Engineer: The target is 4a-hydroxytetrahydrobiopterin dehydratase from Thermoactinomycetaceae: MKLSRREIENTLARFPGWRWENEALVKTFSFPAYMDGVHFAVRVAEEAERHDHHPDMLISYRNVTVTCTTHDTGGVTQRDVALIERIEQLMQS

The starting binder is a nanobody: DVQLQASGGGSVQAGGSLRLSCVASQNMYPFLIVGWYRQVPGSQRERVALIKFSVPEYAGSVEGRFTISRDNAKNSIYLQMNNLKPEDSAVYYCRAKVFDEYWGQGTQVTVSS

The predicted pose of the binder on its target:
């Protein structure tokens, strides 16, 4: 089920750097080297495959832009939020 | 299930060097963060050095003296410790993380005055 504006705003408050654009949650991650971003993207892809819910990912040199949305709803759902939580867990030291 | 085996500790005089090794039971390729921590009895475990993706980071007290490295071909994490001081005495633990974290059993380093 598509999240309301309030639910999305609460989600954005929990996850710094994510933004709501064009019915998706989007964040650009920056890395010291190109291959760091590739390794990150592979870990995200493997997690997405396990949960059968896949983001768009764009690798632009040392940046990876992750776009999370639920296409068949036309917007953001709890499945997108769950994926963002896992992605942020990868980035925790 | 990943297991880490730490080794290379021992006793040295102040000013000496030691090299710690940590061998993973599985391919280390998936781990995005690897590191070394240390603990003195009665204190919390403290970060010594880590590699986050490809960038090493050091505690201020060891910067310039310690060097962390990883060698994925050998499934190993290393800590080269130079110019050791008595305050470096501790049990050293290696760590590897992707989503979950895994810890080595520790290796004792003792630096005498």

How does it sit?

Analyst: Numbering sequentially along each chain, the binder's CDR1 meets target His39, Arg43, Leu90 and the terminal Ser93. CDR2 lies against target Phe31, Pro32, Asp36 and Met91, while CDR3 reaches the helices bearing target Glu47 and Gln89. All structures and binding outcomes here come from a prediction model, not from measurement.

Engineer: The first round combines P30Y, F53V and V55Y. What happens?

Analyst: Binder Pro30 in CDR1 grazes target Arg43. In CDR2, Phe53 rests against target Phe31, Asp36 and Met91, and Val55 against target Pro32. Computed binding goes down sharply, and no reliable placement emerges. Losing the aromatic ring may contribute, but the three effects cannot be separated.

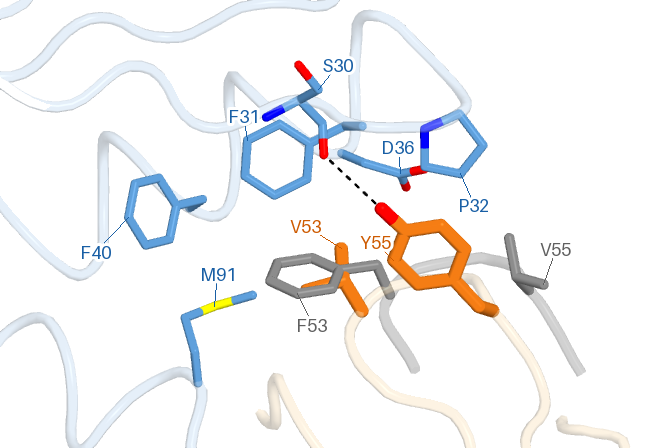
F53V and V55Y, with old side chains gray, new ones orange, and target residues including Phe31, Pro32, Asp36 and Met91 blue. Only one of the repeated predictions is pictured each time, with dashes for its possible hydrogen bonds; a bond that most other predictions lack is treated as absent in the text.

Engineer: What about V55A alone, beside target Pro32?

Analyst: It is computed to be favorable and becomes the baseline. Alanine still contacts the proline, although binder Lys52 loses its hydrogen bond to target Ser93. A methyl group may simply fit more comfortably against this target loop.

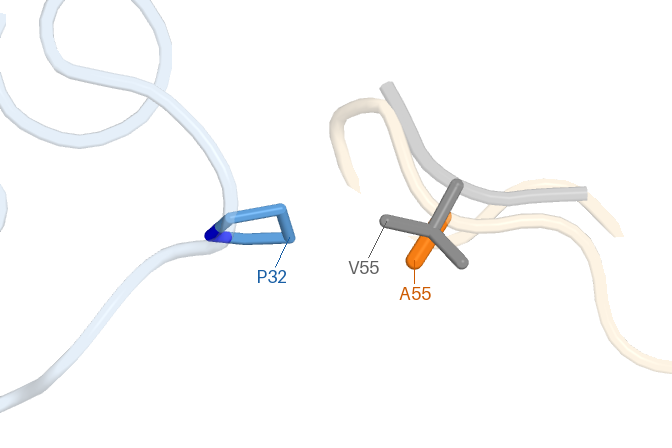
V55A beside target Pro32.

Engineer: Next is R95N, in CDR3.

Analyst: Binder Arg95 only brushes target Ser93. The substitution is predicted to be very harmful, and asparagine makes no lasting target contact. So faint a contact hardly explains the loss. Arginine might support the binder's loops or complement the charge of the target's C-terminus.

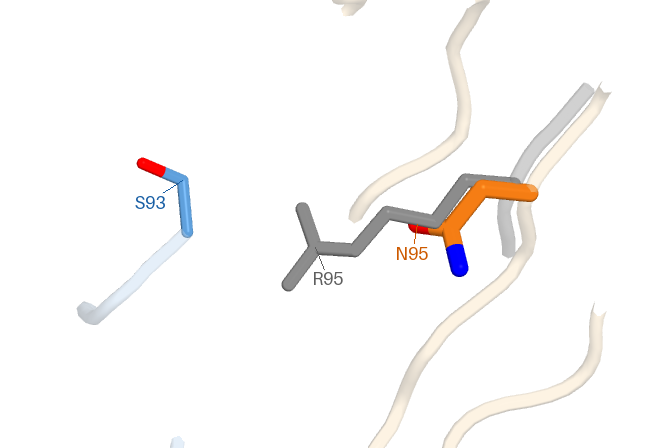
R95N near target Ser93.

Engineer: And S54R, in CDR2?

Analyst: Binder Ser54 hydrogen-bonds to target Asp36 through both backbone and side chain. Arginine is strongly disfavored by the calculation, leaving the binder's position uncertain. Despite its complementary charge, it is probably too long to reproduce serine's close fit to the carboxylate.

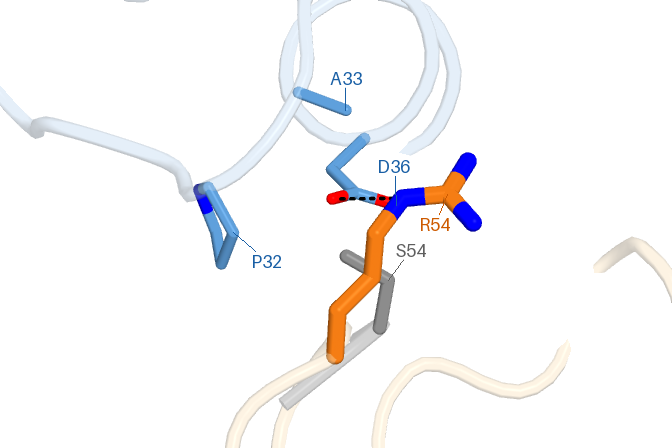
S54R with target Pro32, Ala33 and Asp36.

Engineer: How does F99W fare?

Analyst: Phe99 in CDR3 nestles against target Glu47, Arg86, Gln89 and Leu90. Computed binding is about unchanged, so the baseline stays. Tryptophan trades target Gln89 for Arg43, while binder Leu32 loses contact with target His39. These helices seem to accept a larger ring without rewarding it.

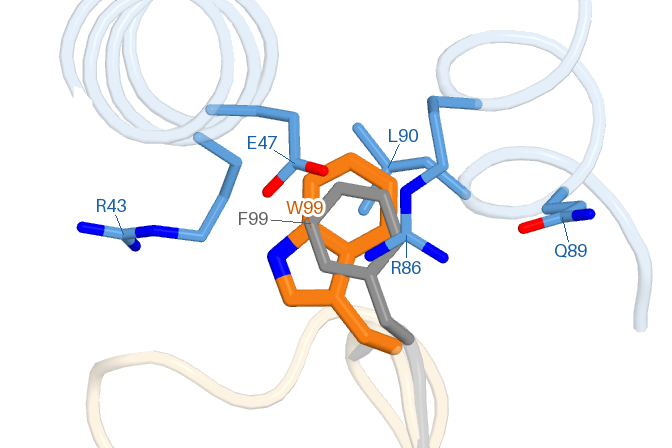
F99W among target Arg43, Glu47, Arg86, Gln89 and Leu90.

Engineer: Suppose CDR3 takes R95A, K97H and F99Y together.

Analyst: Binder Arg95 skims target Ser93, binder Lys97 hydrogen-bonds to the backbone of target Gln89 and Gln92, and binder Phe99 lies on the helices. The combination is a far poorer predicted binder, with no dependable docking. Histidine probably lacks lysine's reach, though either accompanying substitution could also be responsible.

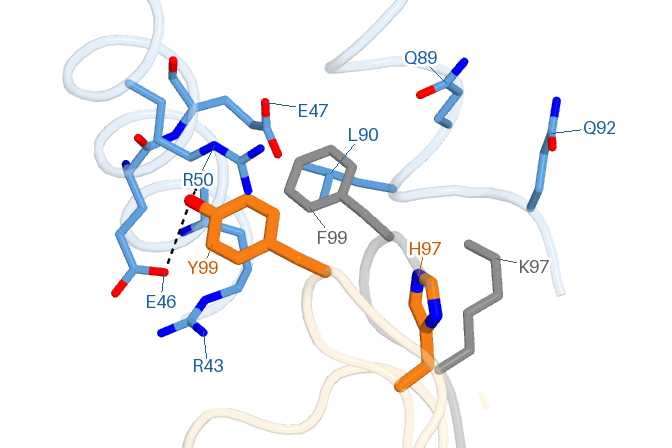
F99Y and K97H with target residues including Glu47, Gln89, Leu90 and Gln92.

Engineer: What does F99V do to that same helical contact?

Analyst: Computed binding falls steeply. Valine keeps target Glu47 and Leu90 but loses Arg86 and Gln89. Since tryptophan is tolerated, the site appears to need a broad ring spanning these side chains.

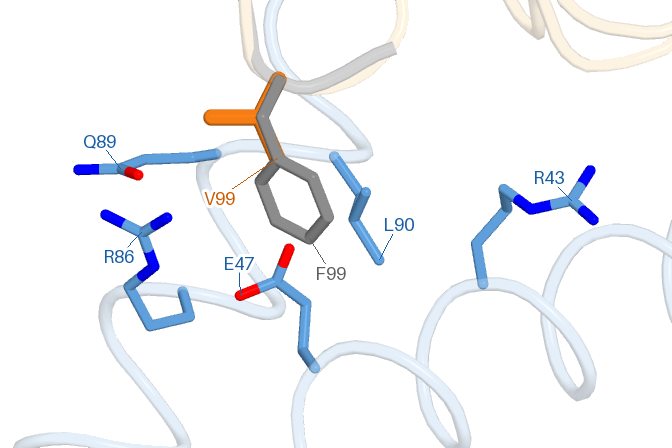
F99V facing target Arg43, Glu47, Arg86, Gln89 and Leu90.

Engineer: Back in CDR2, what about F53L?

Analyst: In the baseline, binder Phe53 contacts target Phe31, Asp36, Phe40 and Met91. Leucine is computed to be highly unfavorable. It retains only Phe31 and Asp36, and binder Leu32 and Ala55 lose target His39 and Pro32, respectively. Hydrophobicity alone seems insufficient, and this largely nonpolar patch probably needs the phenyl ring to fill it.

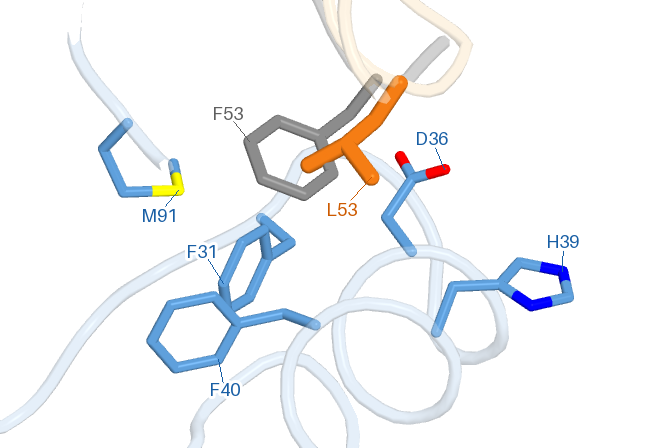
F53L with target Phe31, Asp36, His39, Phe40 and Met91.

Engineer: And L50R?

Analyst: Leu50 in CDR2 has only glancing contact with target Ser93. The substitution is disfavored by the calculation. Arginine remains just as peripheral, and binder Lys52 regains its hydrogen bond to that serine, so the contacts do not explain the decline.

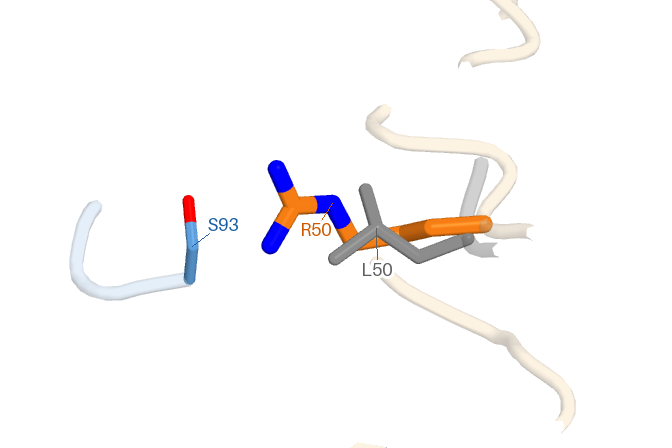
L50R near target Ser93.

Engineer: This round brings L50Q, F53H and A55I, all in CDR2.

Analyst: Binder Leu50 borders target Ser93, binder Phe53 fills the nonpolar patch, and binder Ala55 meets target Pro32. Together the substitutions are predicted to be severely harmful. The nanobody sits differently, with histidine just grazing target Met91 and Gln92 and neither other new residue holding a contact. A more polar ring plausibly weakens the anchor, but its effect is not isolated.

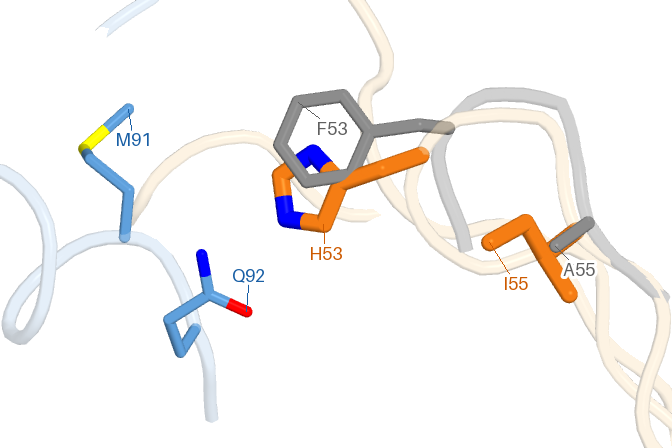
F53H and A55I near target Met91 and Gln92, with the old binder laid onto the new pose.

Engineer: What happens with K52Y?

Analyst: Lys52 in CDR2 hydrogen-bonds to the backbone of target Met91. Computed binding goes up, and this substitution joins V55A in the baseline. Tyrosine keeps that bond and also lies against target Met91 and Ser93. Binder framework Arg47 gains a hydrogen bond to that serine, while binder Ile33 loses its packing there. The benefit likely comes from pairing a hydrogen-bond donor with a ring that covers the target's tail.

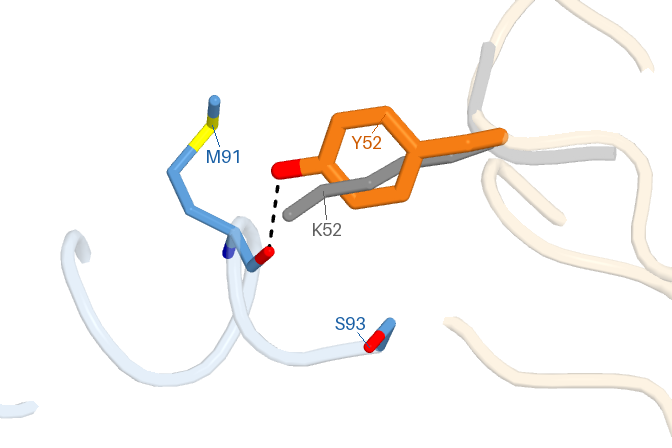
K52Y beside target Met91 and Ser93.

Engineer: Turning to CDR1, how about Y29D?

Analyst: Binder Tyr29 now both leans on target His39 and hydrogen-bonds to it. The substitution is predicted to be harmless but brings no gain, so it is not kept. Aspartate merely brushes target Arg43, while binder Leu32 picks up target Leu90. The tyrosine's contacts appear dispensable.

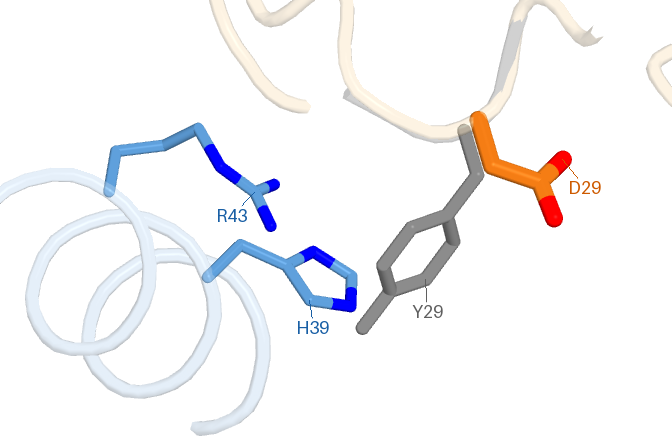
Y29D with target His39 and Arg43.

Engineer: And L32Y, in the same loop?

Analyst: Binder Leu32 sits against target His39 and Arg43. Tyrosine makes a much poorer predicted binder that cannot be placed with confidence. There is probably too little room against this helix for a longer, rigid side chain.

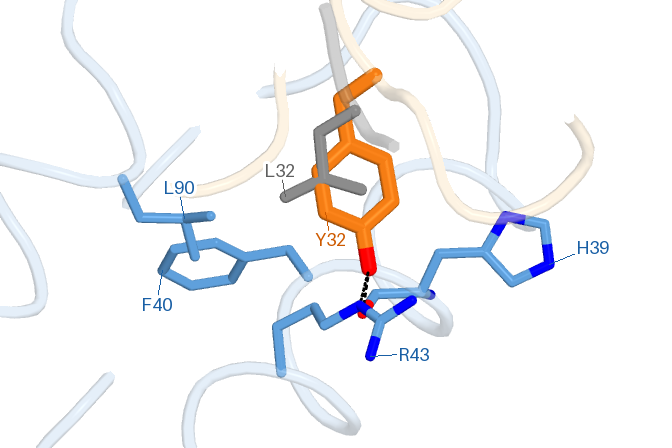
L32Y among target His39, Phe40, Arg43 and Leu90.

Engineer: Next door, what does I33V do?

Analyst: Binder Ile33 lightly skirts target Leu90 through Ser93. Computed binding stays about level, and the baseline is unchanged. Valine settles against target Ser93, and binder Leu32 and Lys97 gain packing with target Leu90 and Gln92, respectively. Added contacts evidently need not improve the prediction.

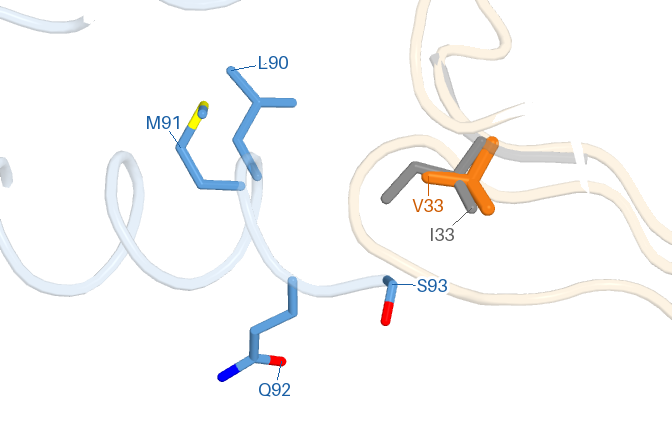
I33V alongside target Leu90, Met91, Gln92 and Ser93.

Engineer: What if Y29R, I33V and V98A come together?

Analyst: Binder Tyr29 engages target His39, binder Ile33 skirts the tail, and Val98 in CDR3 presses on target Arg43. The set is favored by the calculation, and all three enter the baseline. Arg29 has no persistent target contact, Val33 meets target Ser93, and Ala98 only grazes the target. Binder Lys97 adds a hydrogen bond to the backbone of target Leu90 and packing against target Gln92. Binder Leu32 gains target Leu90, while binder Phe99 loses packing against target Gln89. Smaller side chains may let the loops seat better, but I33V alone is neutral, and neither other substitution is isolated.

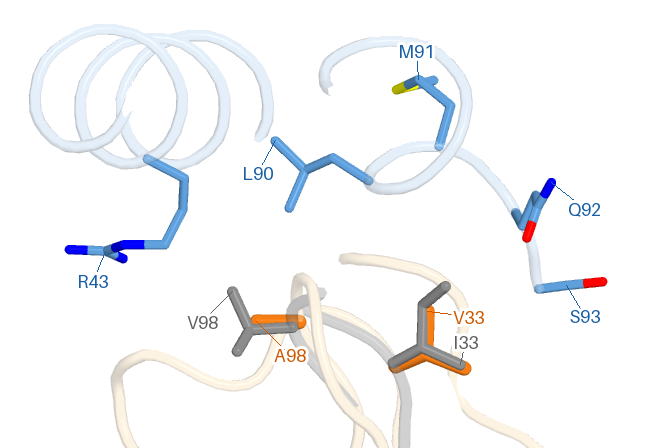
I33V and V98A with target Arg43 and Leu90 through Ser93.

Engineer: How about V33I, Y52K and A98V?

Analyst: Binder Val33 and Tyr52 hold the target's tail, while binder Ala98 lightly meets target Arg43, Gln89 and Leu90. Restoring the earlier residues is computed to be strongly unfavorable. Isoleucine still contacts target Ser93 and valine regains target Arg43, but lysine keeps only the backbone bond to target Met91. Binder Lys97 loses its bond to target Leu90, and binder Phe99 shifts its packing from target Arg43 to Gln89. Losing tyrosine's ring probably contributes, given the result for K52Y alone.

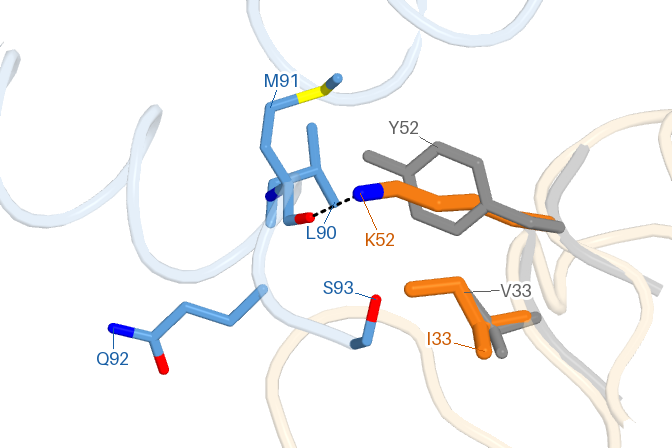
Y52K and V33I with target Leu90, Met91, Gln92 and Ser93.

Engineer: Which design comes out best overall?

Analyst: The one carrying Y29R, I33V, K52Y, V55A and V98A is a far better predicted binder than the start, with a confidently modelled interface: DVQLQASGGGSVQAGGSLRLSCVASQNMRPFLVVGWYRQVPGSQRERVALIYFSAPEYAGSVEGRFTISRDNAKNSIYLQMNNLKPEDSAVYYCRAKAFDEYWGQGTQVTVSS

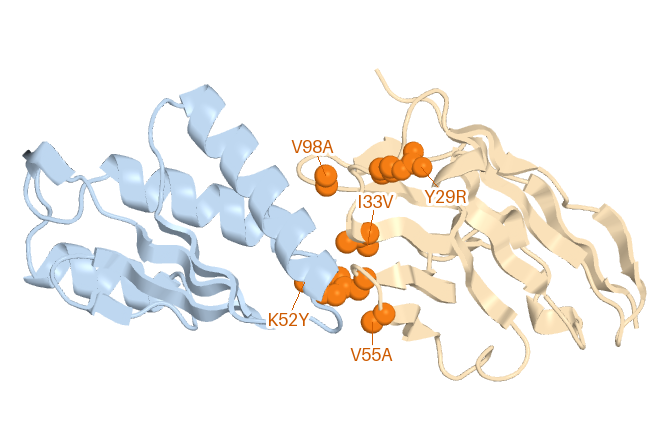
The whole final complex, with the target pale blue, the binder pale orange and side chains that differ from the start as orange spheres.

Engineer: So what does this target want from a binder?

Analyst: The predictions favor aromatic anchors: binder Phe53 against target Phe31, Phe40 and Met91, and phenylalanine or tryptophan at binder position 99 across target Arg43, Glu47, Arg86 and Leu90. They also favor well-placed hydrogen-bond donors, with binder Ser54 at target Asp36, binder Lys97 reaching the backbone of target Gln89, Leu90 and Gln92, and binder Tyr52 and Arg47 holding the tail.

Elsewhere on the binder, they favor leucine at 32, alanine at 55 and, as part of a combination, small residues at 33 and 98, while position 29 is tolerant. They disfavor aliphatic replacements for either anchor, tyrosine at 32, arginine at 50 or 54, and replacing Arg95, however slight its contact looks.